# Notebook: Reworking a Minibinder Against MutT

The target is the DNA mismatch repair protein MutT from Bacillus.

Target sequence: MYPRAKAFGIVIRDNFLLVQEYSTADETYYRPLGGSIELGEKSAETVIREFKEELHTEVEIIDYLGCLENIFHADDEIAHEIIQLYTIRLLNTSLHTTEIFPIYDEQTSSYAKWIPITAFIQKEKVLYPDGIIKYIQKKKDEIL

Starting binder, the first best design: MSAAEFFQARLEESRRKLAAVQGSSDPRLRKLAKKLEALNRQLDFSINLYLRPGLSDNTKKNIEDFQKYVVKKMDEVEAEIAREVAAQ

Nothing here was measured in a binding experiment; structures and outcomes alike are computed predictions.

## Round 1: A38F/Q42N

Two mutations went into the binder's helix 2. A38 made only a faint contact with the target's E106. Q42, one turn further along, lay against the target's Y104, and its side chain hydrogen-bonded to the backbone of D105.

The predicted outcome of A38F/Q42N was a loss of binding to the target. The model gave neither new side chain a reliable position, so the contacts do not explain the result. Phenylalanine is far bulkier than alanine and may have crowded this edge, but the pair cannot be split into separate effects. The starting design stayed the best so far.

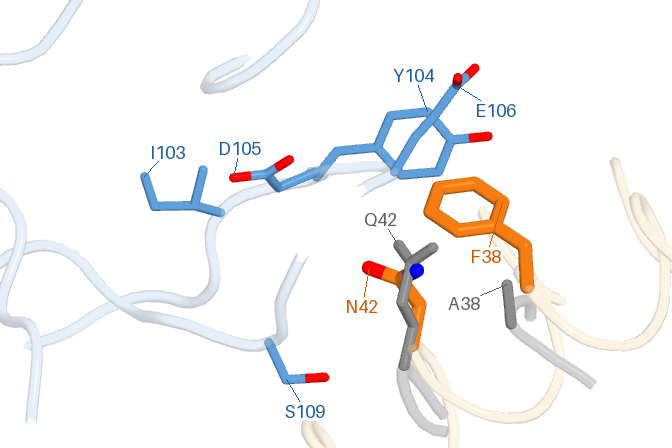
Close-up of A38F and Q42N, with the old side chains in gray, the new ones in orange and the target's I103, Y104, D105, E106 and S109 in blue. Dashes in these pictures mark polar contacts in a single prediction; the description keeps to bonds found in a majority of the models.

## Round 2: F66W

F66 sits in the binder's helix 3. In the starting design its ring rested against the target's P102, I103 and Y104. The mutation exchanged one aromatic side chain for a larger one.

Against the target, F66W was predicted to make for a worse binder. The tryptophan could not be placed with confidence. Since both residues are aromatic, its greater size is the likelier problem, though that is an inference. The starting design was kept.

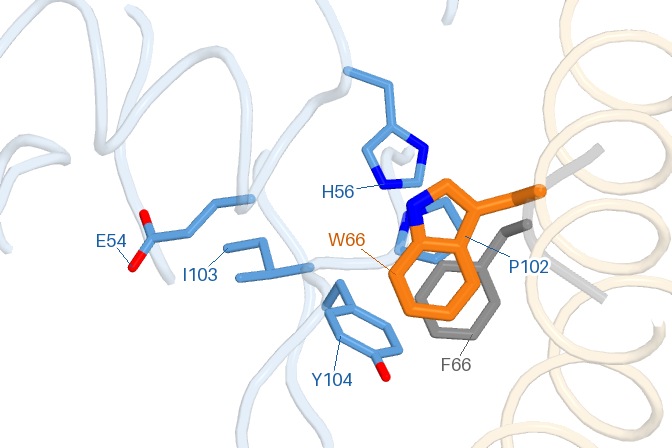
Close-up of F66W with the target's E54, H56, P102, I103 and Y104.

## Round 3: S56K/F66Y

This round joined a loop mutation to another change at position 66. The binder's S56, just before helix 3, hydrogen-bonded to the target's E99 through both its backbone and its side chain. F66 still covered the target's P102, I103 and Y104.

Logged as S56K/F66Y, the binder was now predicted to bind the target more readily, and it became the best design so far. K56 kept the backbone hydrogen bond to E99 and lay against that residue, while Y66 held P102 and Y104 but let go of I103. Elsewhere, Q42 added a hydrogen bond to the backbone of E106, and both L39 and Q42 lost their contact with Y104. Lysine's positive charge probably suits the negative E99, but the two mutations arrived together and neither can claim the gain.

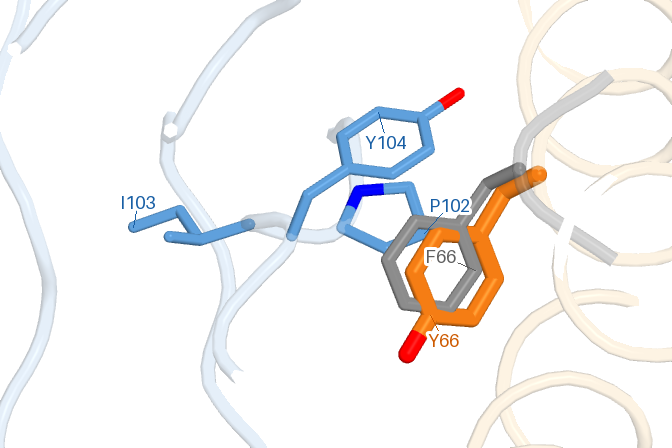
Close-up of F66Y with the target's P102, I103 and Y104.

## Round 4: F45H

F45 lies in the binder's helix 2, where its ring sat against the target's S109 and S110. Histidine keeps a ring, but a smaller and more polar one.

The predicted outcome of F45H was a large loss of binding to the target. No dependable position emerged for H45. The likely reason is that histidine offers less greasy surface than phenylalanine. The best design so far remained S56K/F66Y.

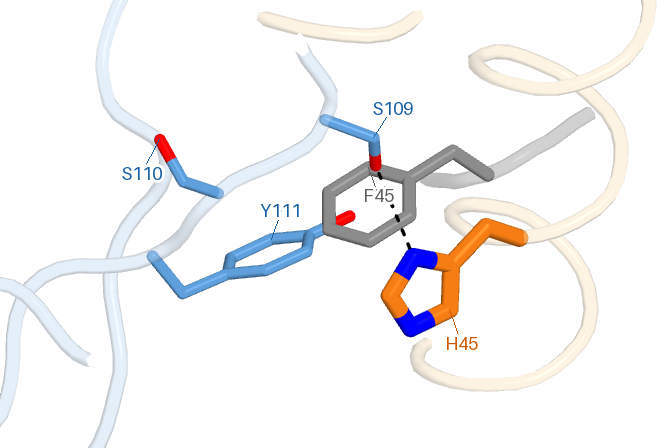
Close-up of F45H with the target's S109, S110 and Y111.

## Round 5: L49I

L49, one turn beyond F45 in helix 2, touched the target's I100, P102 and Y111, a mostly greasy group. Isoleucine has the same number of carbons and is just as water-shy.

Against the target, L49I was predicted to make for a much worse binder. The model did not settle on a placement for I49. Neither size nor greasiness separates the two residues, so the different branching of the side chain is the remaining suspect. The mutation was dropped.

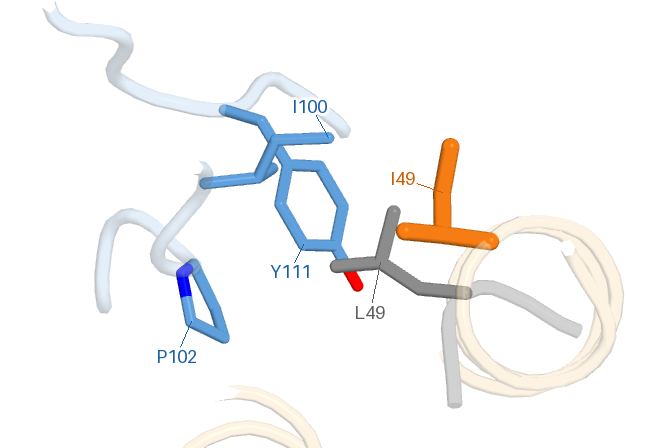
Close-up of L49I with the target's I100, P102 and Y111.

## Round 6: T59R

T59 sits near the start of the binder's helix 3. It leaned on the target's T98, and its side chain hydrogen-bonded to E99, both to the backbone and to the side chain. Arginine is much longer and carries a positive charge.

Logged as T59R, the binder was predicted to bind the target much less readily. R59 had no trustworthy position. A charge attractive to E99 evidently did not rescue the design in the model, and the extra length is a plausible cause. The best design so far was unchanged.

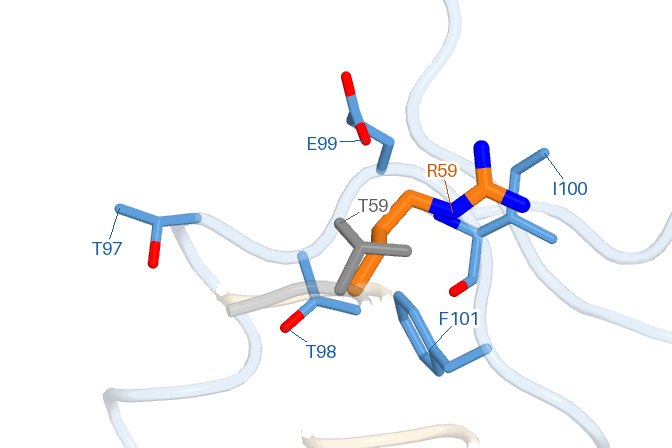
Close-up of T59R, the variant laid onto the earlier design's pose, with the target's T97, T98, E99, I100 and F101.

## Round 7: F45L/N62S

Position 45 changed again, this time together with N62 in the binder's helix 3. F45 touched the target's S109 and S110; N62 touched the target's T98. Leucine stays greasy but has no ring, and serine is smaller than asparagine.

The predicted outcome of F45L/N62S was a large loss of binding to the target. Neither new side chain was placed reliably. Losing the aromatic ring at 45 may have mattered, but the pairing leaves that unproven. Both mutations were left out.

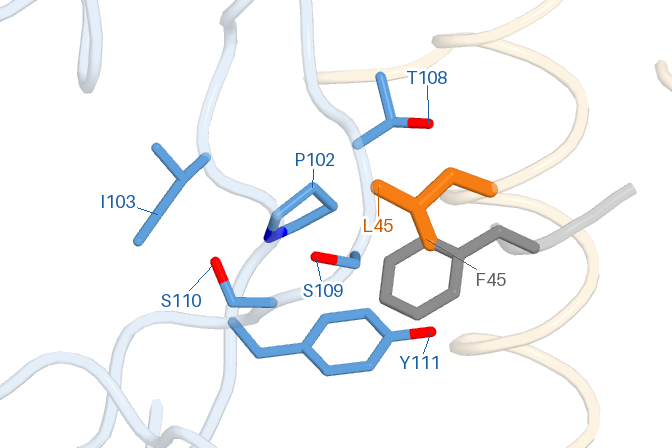
Close-up of F45L with the target's P102, I103, T108, S109, S110 and Y111.

## Round 8: Q42N

Q42N returned, now alone and on top of S56K/F66Y. In this background the Q42 side chain hydrogen-bonded to the backbone of the target's D105 and E106. Asparagine carries the same amide group on a shorter chain.

Against the target, Q42N was predicted to make for a better binder, and it was carried forward. N42 kept the hydrogen bond to D105 and lay against Y104. Around it, A38 gained contact with E106, L39 regained Y104, and R41 formed a hydrogen bond to the backbone of E106; Y69 in helix 3 lost H56 and Y104. The shorter side chain may let helix 2 sit better against the target's loop.

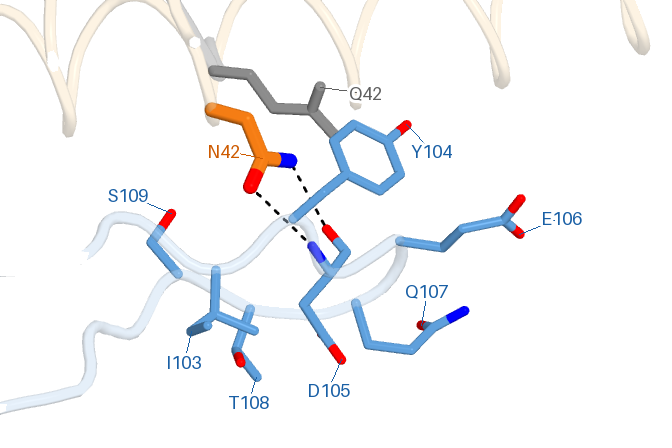
Close-up of Q42N with the target's I103, Y104, D105, E106, Q107, T108 and S109.

## Round 9: L49M/R52F

Two binder positions changed near the end of helix 2. L49 covered the target's I100, P102 and Y111. R52, in the loop that follows, hydrogen-bonded to Y111 but also sat near K113, another positive residue.

Logged as L49M/R52F, the binder was predicted to bind the target much less readily. M49 reached I100, P102 and Y111 and added F101, yet F52 found no lasting contact. The whole pose shifted, and the contacts that A38, L39 and R41 had made in the previous round disappeared. Phenylalanine cannot replace arginine's hydrogen bond, which may be part of the cost, but the two mutations cannot be judged separately. The best design so far still carried S56K/F66Y and Q42N.

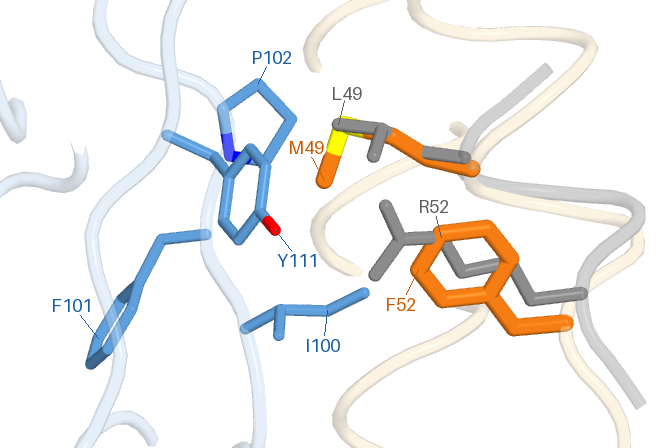
Close-up of L49M and R52F with the target's I100, F101, P102 and Y111.

## Round 10: R41W/N62W

This round put a tryptophan on each of two helices. In helix 2, R41 hydrogen-bonded to the backbone of the target's D105, E106 and T108 and lay along Q107 and T108. In helix 3, N62 touched T98 and hydrogen-bonded to the backbone of I100.

The predicted outcome of R41W/N62W was a large loss of binding to the target. W41 kept only a faint touch on T108 and S109. W62, by contrast, spread over the target's L55, H56, L95, T98 and F101, while the binder's N58 lost its hydrogen bonds to S94 and T98. Tryptophan cannot reproduce arginine's set of hydrogen bonds, a likely cost at 41, though the share due to each mutation is unknown. Neither was kept.

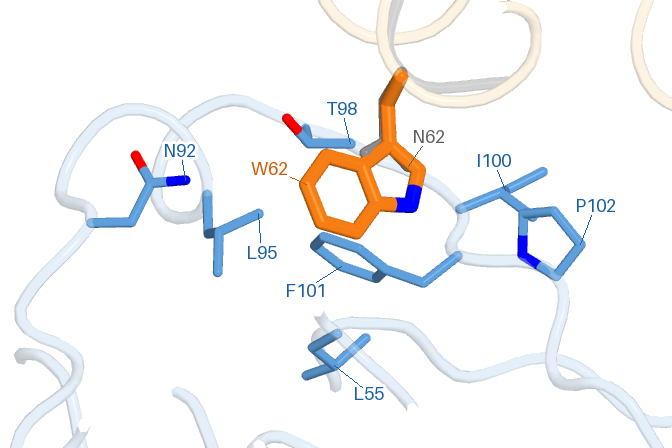
Close-up of N62W with the target's L55, N92, L95, T98, I100, F101 and P102.

## Round 11: L49E

L49 still rested on the target's I100, P102 and Y111. Glutamate replaces its greasy side chain with a negatively charged one.

Against the target, L49E was predicted to make for a much worse binder. E49 was not given a confident position. A charge is a poor match for such a water-shy surface, which probably accounts for the result. L49 stayed.

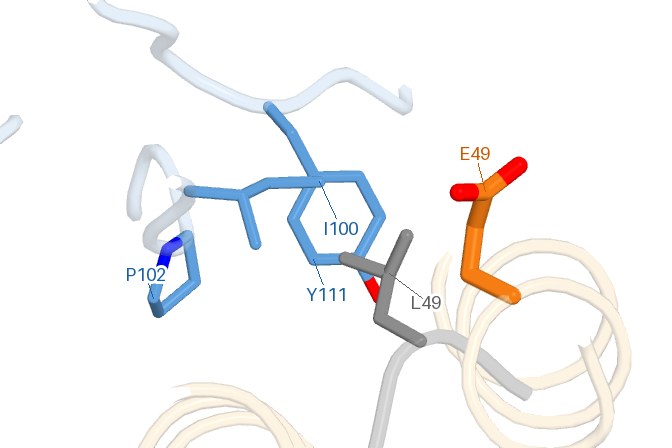
Close-up of L49E with the target's I100, P102 and Y111.

## Round 12: N62F

N62 changed alone this time. It touched the target's T98 and hydrogen-bonded to the backbone of I100. Phenylalanine gives up that hydrogen bond for a greasy aromatic ring.

Logged as N62F, the binder was now predicted to bind the target much more readily, and it became the best design so far. F62 covered the target's L55, L95, T98, F101 and P102, and the binder's own L55 gained contact with I100. The neighbouring target residues are largely greasy, so an aromatic side chain plausibly suits them better than a polar one.

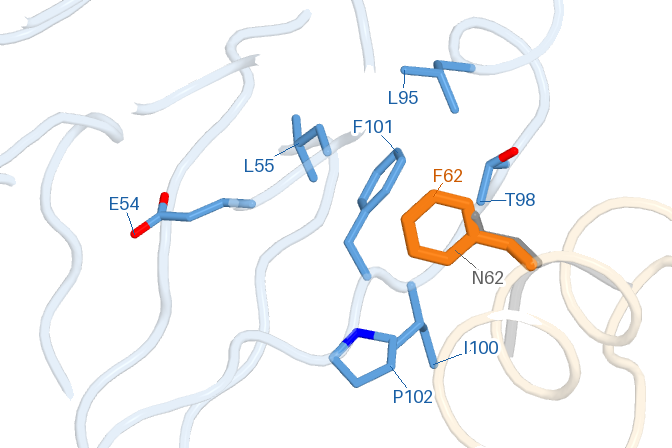
Close-up of N62F with the target's E54, L55, L95, T98, I100, F101 and P102.

## Round 13: L55F

The binder's L55, in the loop between helices 2 and 3, touched the target's I100. Phenylalanine is larger and also greasy.

The predicted outcome of L55F was no real change in binding to the target. F55 touched E99 as well as I100, and Y66 picked up I103. Against that, R52 lost I100 and its hydrogen bond to Y111, and T59 lost I100. The gains and losses may roughly cancel. The best design so far kept L55.

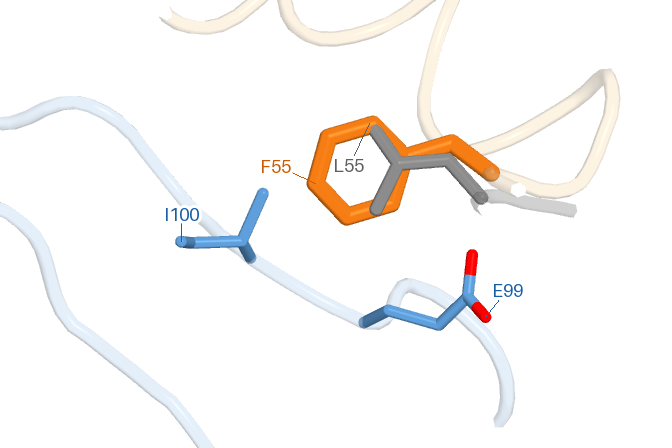
Close-up of L55F with the target's E99 and I100.

## Round 14: L49I/T59P

L49I came back, joined to a mutation in helix 3. L49 held the target's I100, P102 and Y111. T59 hydrogen-bonded to the backbone and side chain of E99 and lay against E99 and I100.

Against the target, L49I/T59P was predicted to make for a much worse binder. Neither I49 nor P59 was placed dependably. Proline's side chain cannot hydrogen-bond as threonine's does, a likely handicap, but L49I had already scored poorly alone, so the effect of T59P is not isolated. Both were set aside.

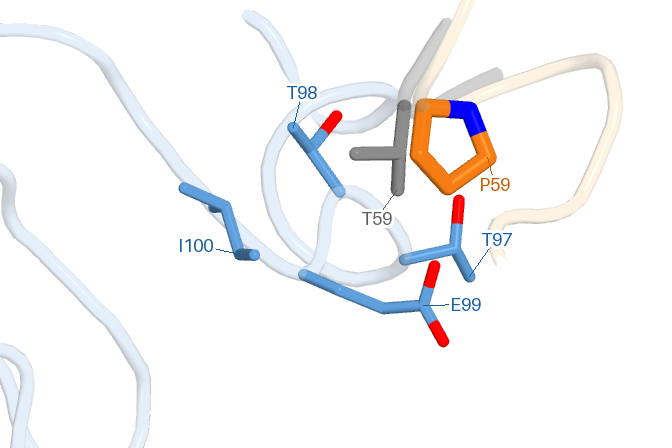
Close-up of T59P, the variant laid onto the earlier design's pose, with the target's T97, T98, E99 and I100.

## Round 15: T59W

T59 changed alone, from a small polar residue to the largest aromatic one. Its existing contacts were the hydrogen bonds to E99 and the touch on E99 and I100.

Logged as T59W, the binder was predicted to bind the target much less readily. W59 had no reliable position. Its bulk is the simplest explanation. T59 was retained.

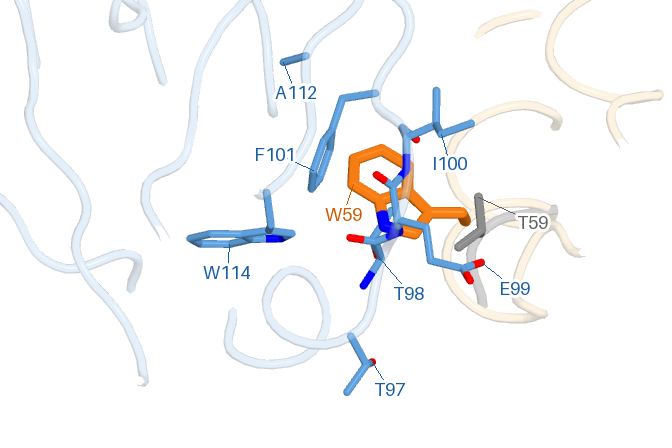
Close-up of T59W, the variant laid onto the earlier design's pose, with the target's T97, T98, E99, I100, F101, A112 and W114.

## Round 16: L49Y

L49 again began from its contacts with the target's I100, P102 and Y111. Tyrosine is larger, aromatic and able to hydrogen-bond.

The predicted outcome of L49Y was a large loss of binding to the target. Y49 kept I100 and Y111 and even formed a hydrogen bond to Y111, but it lost P102. Nearby, R41 let go of Q107, and R52 lost both I100 and its hydrogen bond to Y111. The larger side chain probably disturbed its surroundings more than its new bond repaid. The best design so far did not change.

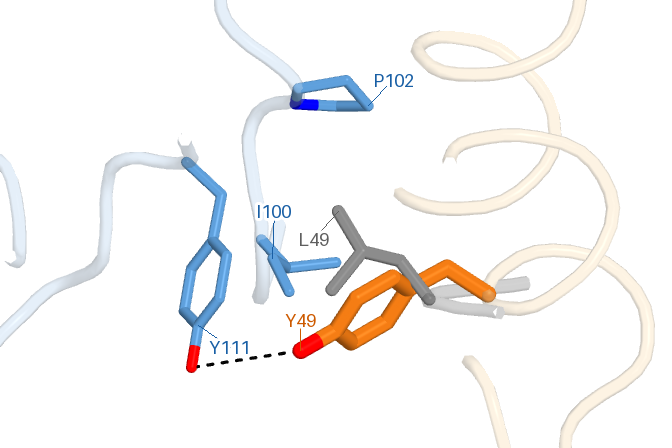
Close-up of L49Y with the target's I100, P102 and Y111.

## Round 17: R41L

R41 changed without a partner. Its side chain hydrogen-bonded to the backbone of the target's D105, E106 and T108 and lay along Q107 and T108. Leucine is shorter, greasy and uncharged.

Against the target, R41L was predicted to make for a worse binder. L41 managed only a slight touch on S109. Leucine's side chain cannot hydrogen-bond, which fits the loss. R41 stayed in place.

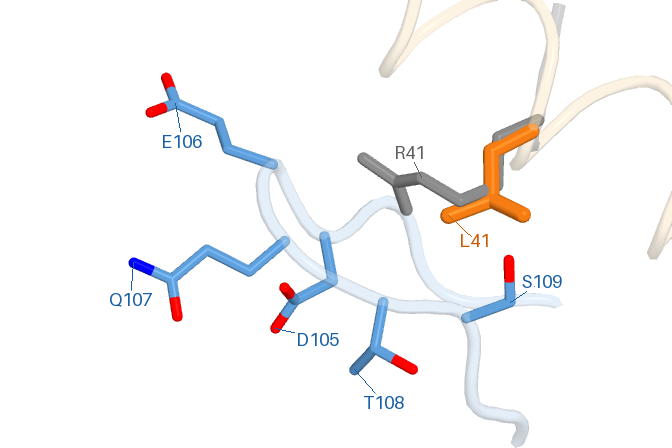
Close-up of R41L with the target's D105, E106, Q107, T108 and S109.

## Round 18: T59Y

T59 still hydrogen-bonded to E99 and touched E99 and I100. Tyrosine also has a hydroxyl group, but it sits on a large aromatic ring.

Logged as T59Y, the binder was predicted to bind the target much less readily. The model found no convincing place for Y59. Keeping a hydroxyl was evidently not enough, which again points to size. The mutation was not carried forward.

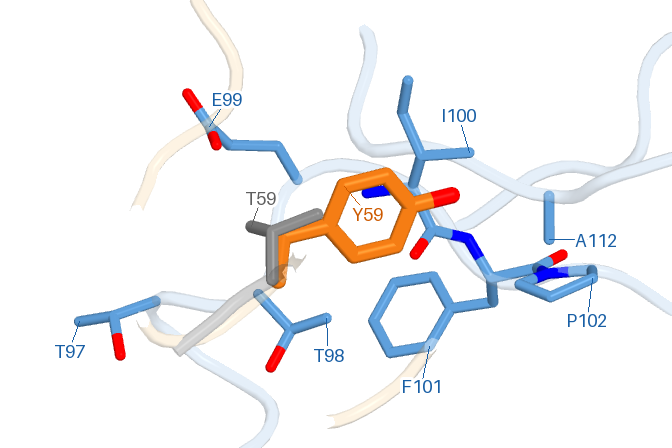
Close-up of T59Y, the variant laid onto the earlier design's pose, with the target's T97, T98, E99, I100, F101, P102 and A112.

## Round 19: N42V/T59Q

One mutation fell in each helix. N42 lay against the target's Y104 and hydrogen-bonded to the backbone of D105. T59 made its usual hydrogen bonds to E99 and touched E99 and I100. Valine is greasy, while glutamine is polar but longer than threonine.

The predicted outcome of N42V/T59Q was a large loss of binding to the target. Neither replacement was positioned with confidence. Valine's side chain cannot make the hydrogen bond that asparagine made, a probable cost, but the shares of the two mutations remain unknown. The design from N62F was still the best.

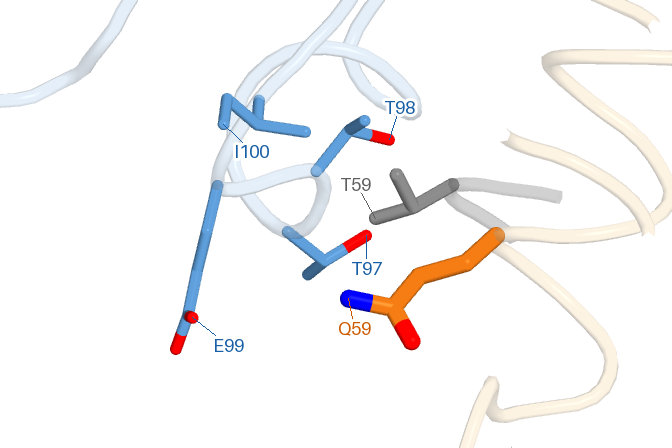
Close-up of T59Q with the target's T97, T98, E99 and I100.

## The best design overall

The best design carries S56K, F66Y, Q42N and N62F, and is predicted to bind far better than the start. Its interface is modelled with confidence.

Final binder: MSAAEFFQARLEESRRKLAAVQGSSDPRLRKLAKKLEALNRNLDFSINLYLRPGLKDNTKKFIEDYQKYVVKKMDEVEAEIAREVAAQ

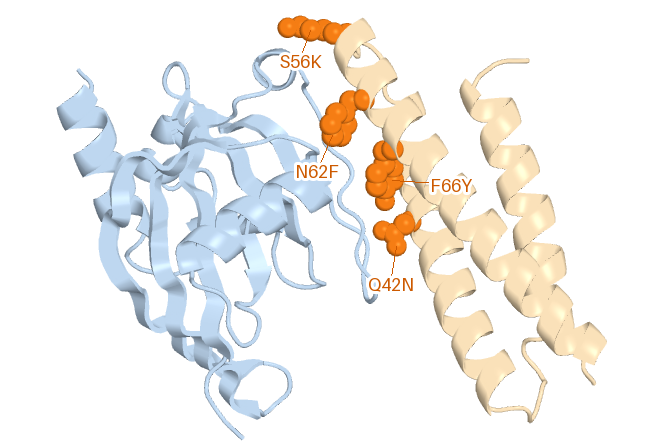
The whole final complex, with the target in pale blue, the binder in pale orange and the side chains that differ from the start as orange spheres.

## What this target wants from a binder

The predictions favor two binder helices and their connecting loop gripping the target's stretch from T98 to Y111, with helix 3 also reaching L55 and L95.

In helix 2, position 49 favors leucine: isoleucine, glutamate and tyrosine each brought a large predicted loss alone, and methionine did so alongside R52F. Greasiness is therefore not enough. Position 45 favors phenylalanine over histidine, and perhaps over leucine, which was tried only in a pair. Position 41 favors a long side chain that can hydrogen-bond to the backbone of the target's D105, E106 and T108. At 42, asparagine beat glutamine in one background, but failed beside A38F in another; a short amide is a good choice, not a guaranteed one.

In helix 3, position 62 gave the clearest gain, with an aromatic ring over the target's greasy L55, L95, F101 and P102. Tryptophan touched much of the same surface, but was tried only alongside the loss of R41. Position 59 favors a small side chain that can hydrogen-bond to E99. Arginine, tryptophan and tyrosine all fared badly there alone; proline and glutamine did so in pairs. At 66, tryptophan looked too large, while tyrosine was accepted alongside S56K.

In the loop, lysine at 56 is a reasonable partner for the negative E99, though its own contribution was never separated from F66Y. Position 55 tolerated either leucine or phenylalanine.

What the predictions advise against is bulk at 59, charge at 49, and giving up the hydrogen bonds from 41. They also caution against judging a mutation by its new contacts alone: Y49 gained a hydrogen bond, yet its design was still expected to bind much worse.